Client: A helix-borne glutamate sits amid the site this nanobody is modelled against, on a dynein light chain from Alveolata.

The target sequence: MGESSTSREFQLPAVVAKGVDMSRERAAFAVEAAKKGYIALLKNDLKYWQEAAQMLKEEFDASFGGSWHVIVGQHFGAYVTHEAKQMIYIAIGPVHFLIYRHG

The starting nanobody: QVQLVETGGGLVQPGGSLRLSCTASGFKFDLASMNWVRQAPGKGLEWLSRILPLIGSKKYADSVKGRFTISRDNAKNTLYLQMNSLQPDDTAVYFCARPGLGGPPGIDGLDSWGQGTQVTVSS

Predicted complex (target, then binder):
């Protein structure tokens, strides 16, 4: 039994959508992308928070067009202008993801 | 050390199909954006397609949309390009490539390249 590995298959902290101005389908996409970014950070496969932010931005730009912006971190304040229905704020444990389109 | 090796090129008749493979090592393949680019004889580089790592979002140049399909198998560290309905103007050396960290978008941001595989479409 790969006890530590198997029982430590990444049990994610609760994923909390702290603010949603986004369609249900696009929000589900955001949560999936954020989970994968979080896992990469947790495994130390990414060195910088910016790497996770870049990966999420690229997926959003590719899937939905426009100019998307992503902030990833454990503690930040943000007040941004965003297009209607194009913003989500997600927490996975201590890590927060602000994702929005503007421009 | 980053290594990208393309295989699967060859001679094919018009209307035919080929599947190219690109085997990767020396980096976390499952976290990399991967690209296909080609260079026809006497021409510049033409970006063809890209697949993103987290969701697998795909993009294609208009010249190949509908005929080519990009895919990846992260368990095998391998990128694929399925090419259908090939025509003589698809004749080129085909490269796989990975962008550098923080580089510009598009071809100019690709910093790791394979050596390429020749595809020739001819009667």
């Amino acid at each position: 039994m790969g006890e530590s590995s198997t029982s430590r298959e990444f049990q994610l902290p609760a994923v909390v959508a702290k603010g949603v101005d986004m369609s249900r389908e696009r929000a589900a996409f955001a949560v999936e992308a954020a989970k994968k970014g979080y896992i990469a950070l947790l495994k130390n496969d990414l060195k910088y928070w910016q790497e996770a932010a870049q990966m999420l931005k690229e997926e959003f730009d590719a899937s939905f067009g426009g100019s998307w912006h992503v902030i990833v971190g454990q503690h930040f304040g943000a007040y941004v202008t965003h297009e209607a229905k194009q913003m989500i704020y997600i927490a996975i444990g201590p890590v927060h993801f602000l994702i929005y389109r503007h421009g | 050390q980053v290594q990208l090796v393309e295989t699967g090129g060859g001679l094919v008749q018009p209307g035919g199909s080929l599947r190219l493979s690109c085997t990767a090592s020396g980096f976390k393949f499952d976290l990399a954006s991967m690209n296909w680019v080609r260079q026809a004889p006497g021409k510049g580089l033409e970006w063809l397609s890209r697949i993103l790592p987290l969701i697998g979002s795909k993009k294609y140049a208009d010249s190949v949309k509908g005929r080519f399909t990009i895919s990846r198998d992260n368990a095998k560290n391998t990128l694929y390009l399925q090419m259908n309905s090939l025509q003589p103007d698809d004749t080129a050396v085909y490269f796989c490539a990975r962008p550098g960290l923080g580089g510009p978008p598009g071809i100019d941001g690709l910093d790791s390249w394979g050596q390429g595989t020749q595809v020739t479409v001819s009667s």

How do they meet?

Consultant: That glutamate is Glu59, numbering sequentially along each chain rather than by an antibody scheme. In the binder's CDR2 loop, Leu54 and Ile55 make backbone hydrogen bonds to it, and Ser57 hydrogen-bonds to both it and target Ser63. In CDR1, Lys28 forms a salt bridge with target Asp45. Every structure and outcome here comes from computation, not experiment. Each step is compared with the parent, the best design so far.

Client: Is L52N/P53R expected to enhance or reduce affinity?

Consultant: It is expected to reduce it greatly. Binder Leu52 lies against target Glu58 and Glu59, and binder Pro53 against target Met55. With both made polar, the nanobody has no reliable placement. This step cannot apportion the blame.

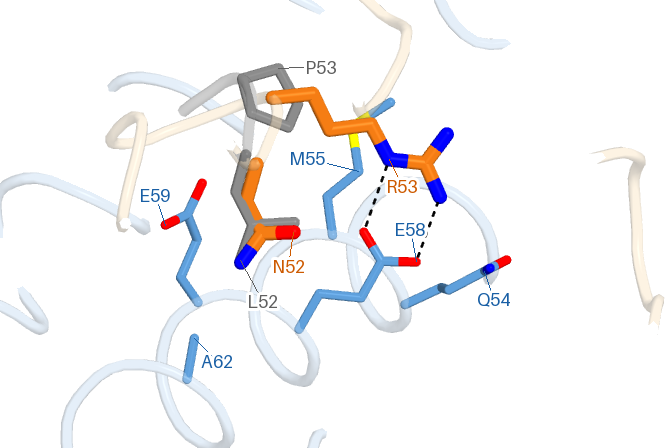
L52N/P53R, with old side chains gray and new ones orange, near target Met55, Glu58 and Glu59 in blue. Here and below, any dashes link polar atoms that lie close in one sampled model; some don't hold up in repeat predictions, and the text doesn't count them.

Client: G56R: keep or toss?

Consultant: Toss; predicted binding worsens sharply. Binder Gly56, in CDR2, only grazes target Glu59, yet arginine leaves the complex uncertain. The loop may need glycine's small size or backbone freedom.

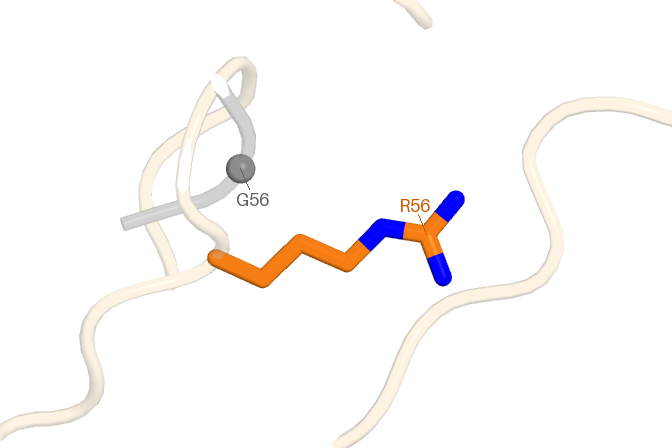
G56R, with no target residue near enough to draw.

Client: Imagine the parent with only L52R. How would affinity compare?

Consultant: Far lower, as modelled. Arginine might seem suited to target Glu58 and Glu59, but leucine's packing there gives way to no dependable pose. Nearby acids do not guarantee that a positive charge helps.

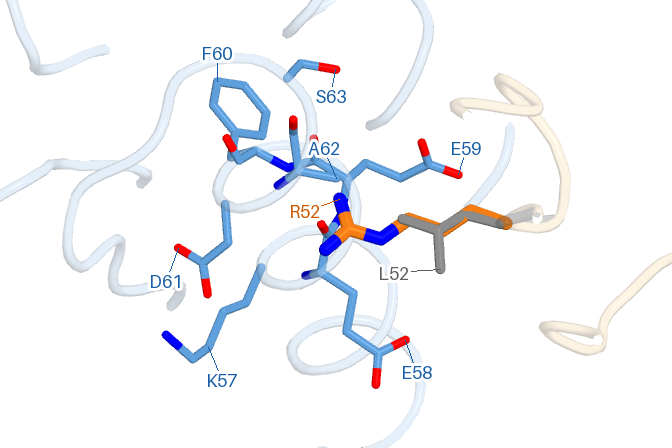
L52R laid onto the parent's pose, near target Glu58, Glu59 and Ala62.

Client: Assess whether L54H damages binding.

Consultant: It does; predicted binding suffers badly. Binder Leu54 nestles among target Lys36, Met55, Leu56 and Glu59, with backbone hydrogen bonds to Lys36 and Glu59. Histidine yields no convincing complex, perhaps because a polar ring fits poorly against these side chains' nonpolar parts.

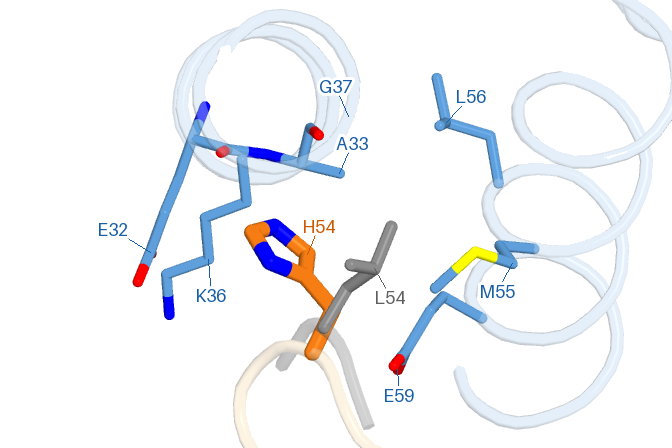
L54H laid onto the parent's pose, among target Lys36, Met55, Leu56 and Glu59.

Client: Should G102A raise or lower affinity?

Consultant: It is expected to do neither. Binder Gly102, in CDR3, just brushes target Gln54, and alanine finds no lasting contact, so little changes.

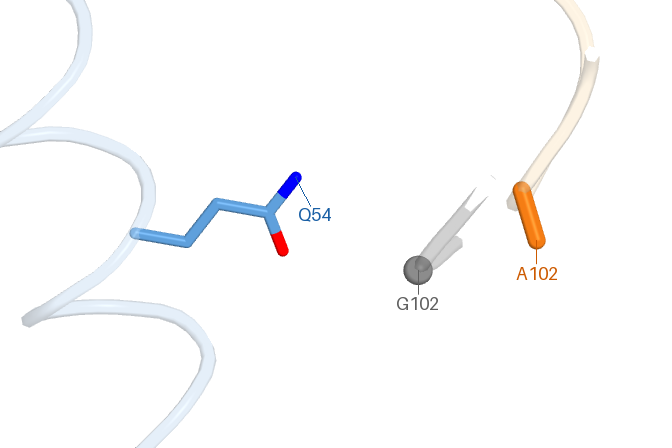
G102A beside target Gln54.

Client: Keep or toss G56L?

Consultant: Toss; computed binding is much worse. Glycine's faint contact with target Glu59 again gives way to an unsettled complex. Charged and hydrophobic replacements both fail, suggesting a problem of bulk or backbone shape.

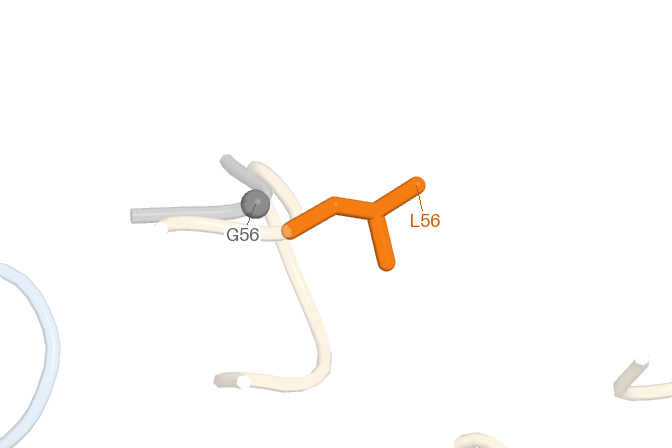
G56L, with no target residue within drawing range.

Client: How would a version with P53A/P99R compare?

Consultant: Its predicted affinity is higher, and it becomes the parent. Where proline leaned on target Met55, binder Ala53 only skims Met55 and Glu59. Binder position 99, in CDR3, has no stable contact before or after. Elsewhere, binder Gly56 gains a backbone hydrogen bond to target Glu59, and binder Leu101 settles against target Glu51. Removing prolines may let the loops adjust, but neither mutation can be credited alone.

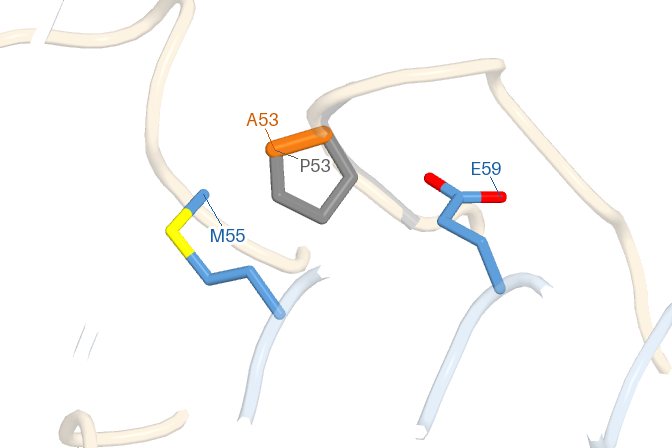
P53A beside target Met55 and Glu59.

Client: Does L31A harm binding?

Consultant: It does; modelled binding weakens. Binder Leu31, in CDR1, spans target Ala40, Asp45 and Met55, whereas alanine reaches only Asp45. Binder Asp30 also ends up near that like-charged aspartate. A new contact between binder Leu54 and target Gly37 apparently cannot compensate.

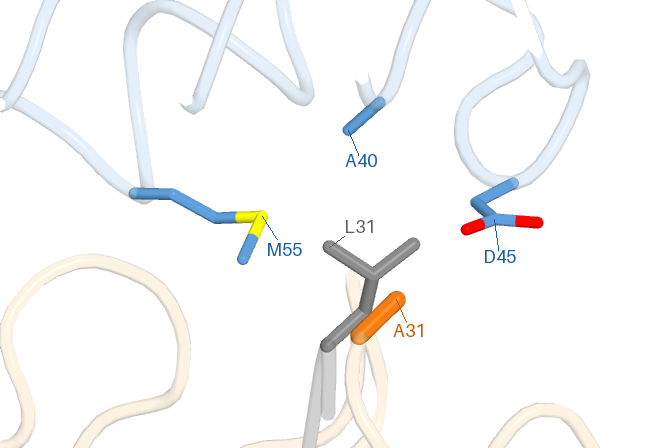
L31A with target Ala40, Asp45 and Met55.

Client: Is L31N/L101H likely to enhance or reduce affinity?

Consultant: It is expected to reduce it. Binder Asn31 keeps target Met55 but trades Ala40 and Asp45 for Leu46, while binder His101 still meets target Glu51. Binder Leu54 picks up target Gly37, and binder Ser57 loses a backbone hydrogen bond to target Glu59. Losing Leu31 is a plausible cause, given L31A, but the mutations are not separated.

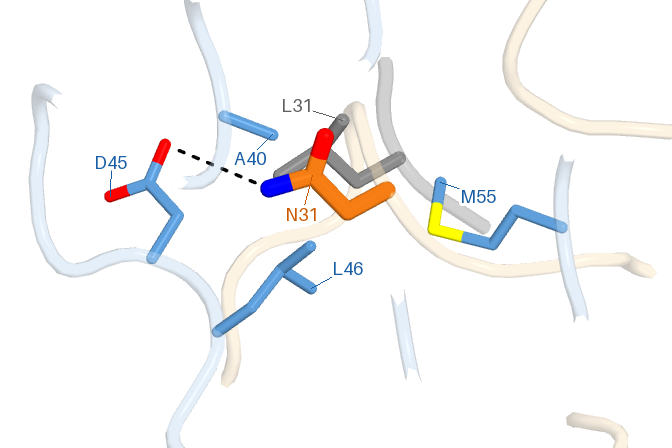
L31N with target Ala40, Asp45, Leu46 and Met55.

Client: L101Q: keep or toss?

Consultant: Either; predicted binding is about the same, so the parent stays. Leucine's packing against target Glu51 becomes glancing contact with Glu51 and Gln54, suggesting that this packing contributes little here.

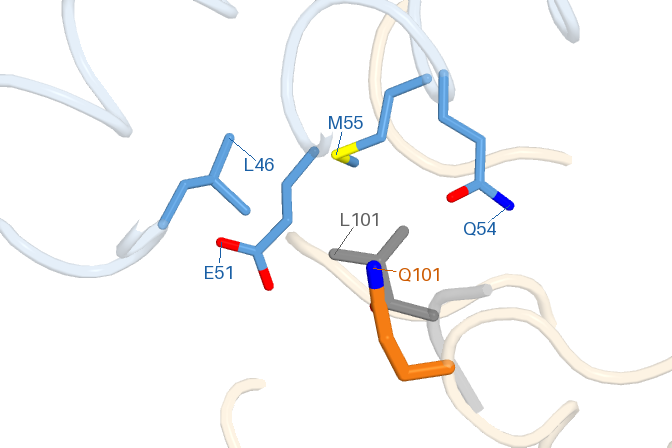
L101Q near target Leu46, Glu51, Gln54 and Met55.

Client: Picture the parent with R50L/L54D. Where would affinity stand?

Consultant: Far lower, by prediction, with no trustworthy pose. Binder Arg50, in CDR2, hardly reaches target Ala62, while binder Leu54 is tucked against target Met55 and Leu56. Burying aspartate's charge there, beside target Glu59, is probably costly, though R50L may contribute.

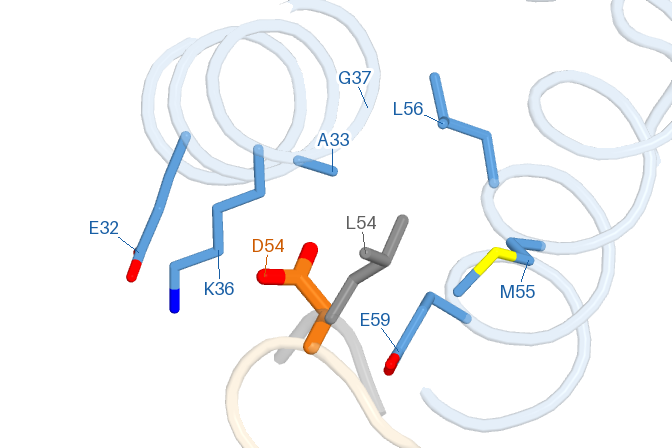
L54D laid onto the parent's pose, among target Lys36, Met55, Leu56 and Glu59.

Client: Assess whether L54I hurts binding.

Consultant: It does; computed binding suffers. Isoleucine preserves the backbone hydrogen bonds and most packing, but exchanges target Leu56 for Ala33. Being similarly hydrophobic but branched nearer the backbone, it suggests that shape matters here.

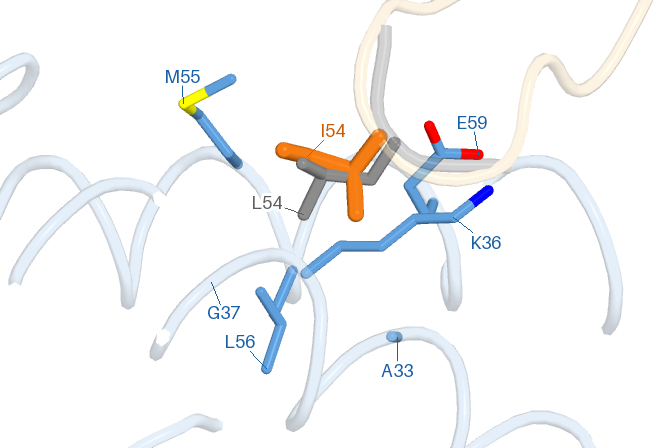
L54I among target Ala33, Lys36, Met55, Leu56 and Glu59.

Client: Would L54Y strengthen or weaken affinity?

Consultant: It is expected to weaken it greatly. Leucine's fit between target Lys36 and Met55 gives way to no credible placement. Tyrosine's ring is probably too bulky.

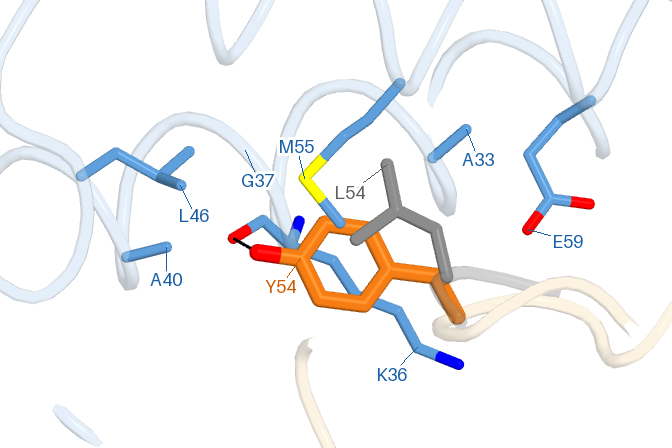
L54Y near target Lys36, Ala40, Met55 and Glu59.

Client: Is G102D one to keep or toss?

Consultant: Either; modelled binding is essentially unaffected, and the parent stays. In this parent, binder Gly102 has a backbone hydrogen bond to target Gln54. Aspartate only grazes Gln54, but binder Leu101 gains such a bond, perhaps balancing the loss.

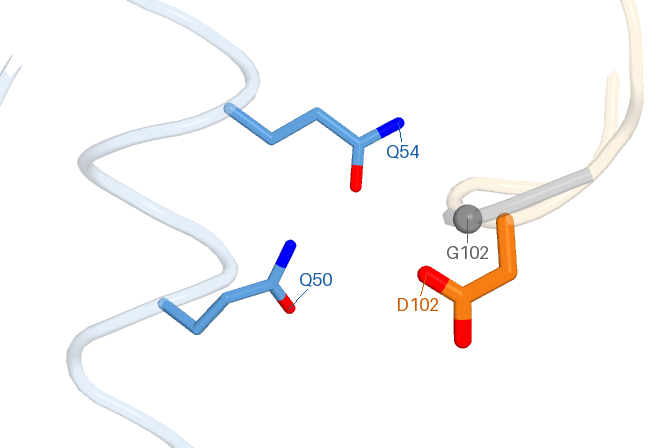
G102D beside target Gln50 and Gln54.

Client: Suppose the only difference is G102L. How does affinity compare?

Consultant: It is predicted to be higher, making this the parent. Binder Leu102 retains the backbone hydrogen bond to target Gln54 and adds packing against Gln50 and Glu51. Those polar residues have hydrocarbon stretches, which leucine probably covers better than alanine or aspartate can.

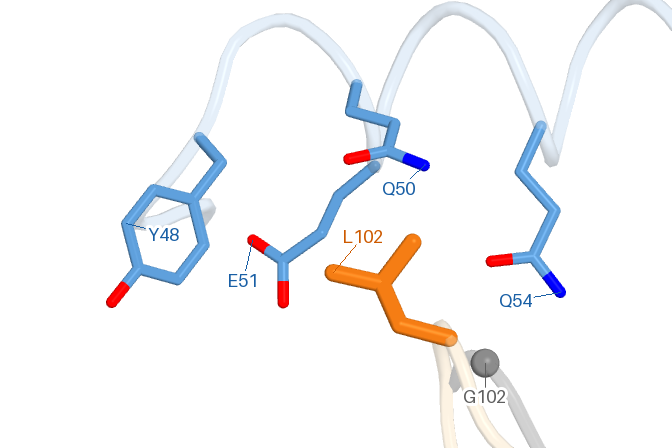
G102L with target Tyr48, Gln50, Glu51 and Gln54.

Client: Does L52R/S57T damage binding?

Consultant: It does; predicted binding suffers severely. Binder Arg52 still lies against target Glu58 and Glu59, adding Ala62 and a hydrogen bond to Glu58's backbone. Binder Thr57 keeps serine's bonds to target Glu59 and gains Phe29, but loses the bond to Ser63. These contacts hardly explain so large a drop, although L52R alone also fares badly in the starting design.

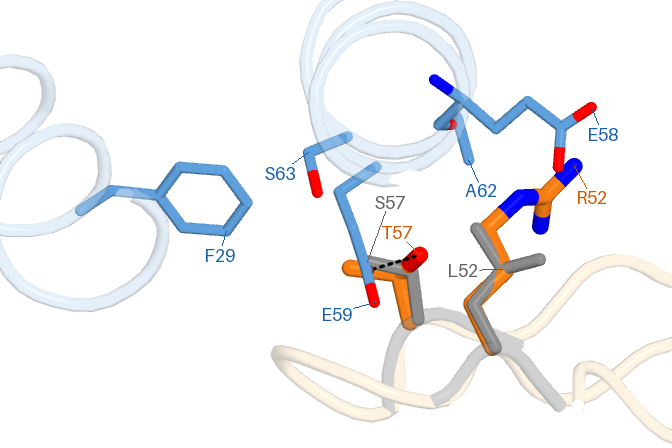
L52R/S57T with target Phe29, Glu58, Glu59, Ala62 and Ser63.

Client: Is I55F expected to enhance or reduce affinity?

Consultant: It is expected to enhance it, and the mutation is carried forward. Binder Phe55 keeps isoleucine's contacts with target Phe29, Glu32, Ala33 and Glu59, including the backbone hydrogen bond, and also reaches Lys36. Binder Leu101 gains packing against target Gln54. Meanwhile, binder Leu54 loses target Leu56 and its bond to Lys36, and binder Gly56 loses its bond to target Glu59. The broader packing seems to outweigh those losses.

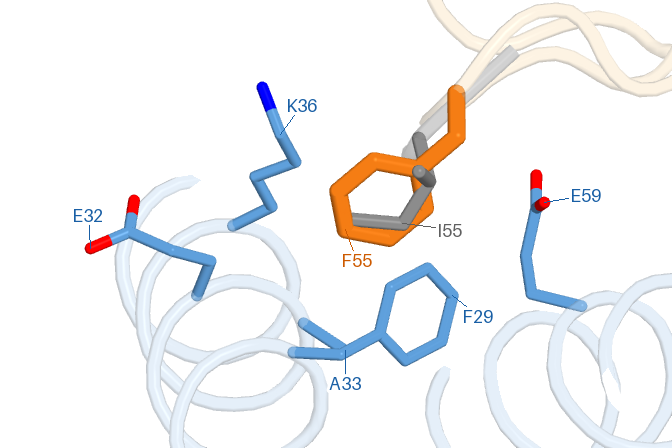
I55F with target Phe29, Glu32, Ala33, Lys36 and Glu59.

Client: Which design is best overall?

Consultant: The one carrying P53A/I55F/P99R/G102L, predicted to bind far better than the start, with a confidently modelled interface.

Its sequence: QVQLVETGGGLVQPGGSLRLSCTASGFKFDLASMNWVRQAPGKGLEWLSRILALFGSKKYADSVKGRFTISRDNAKNTLYLQMNSLQPDDTAVYFCARRGLLGPPGIDGLDSWGQGTQVTVSS

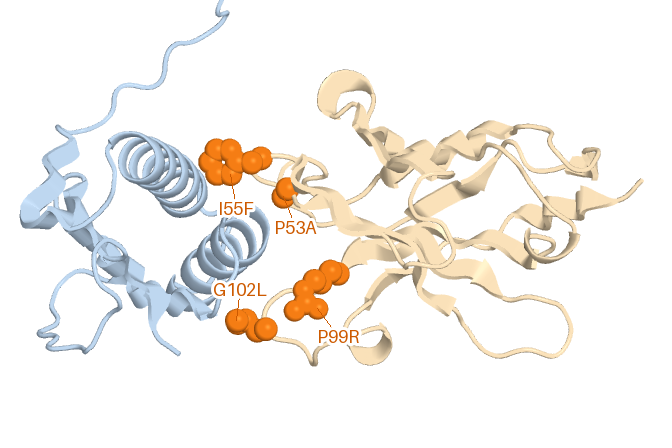
The final complex, with the target pale blue, the binder pale orange and the mutated side chains as orange spheres.

Client: What does this target want from a binder?

Consultant: The predictions favor hydrophobic side chains laid across a largely helical, acidic surface, secured by backbone hydrogen bonds to target Glu59 and Gln54. In CDR2, that means Leu52 against target Glu58 and Glu59, Leu54 between target Lys36 and Met55, and aromatic Phe55 by target Phe29. In CDR1, Leu31 bridges target Ala40, Asp45 and Met55, while Lys28 rests against that aspartate.

In CDR3, they favor Leu102, which in the final model covers target Tyr48, Gln50 and Glu51; binder position 101 appears more forgiving. Binder Ala53 and Arg99 are supported only as a pair, with Arg99 ultimately forming a salt bridge to target Glu58.

On the binder, the predictions argue against bulk at 56, shortening Leu31, replacing Leu54 even with isoleucine, and putting arginine at 52 merely because acids lie nearby.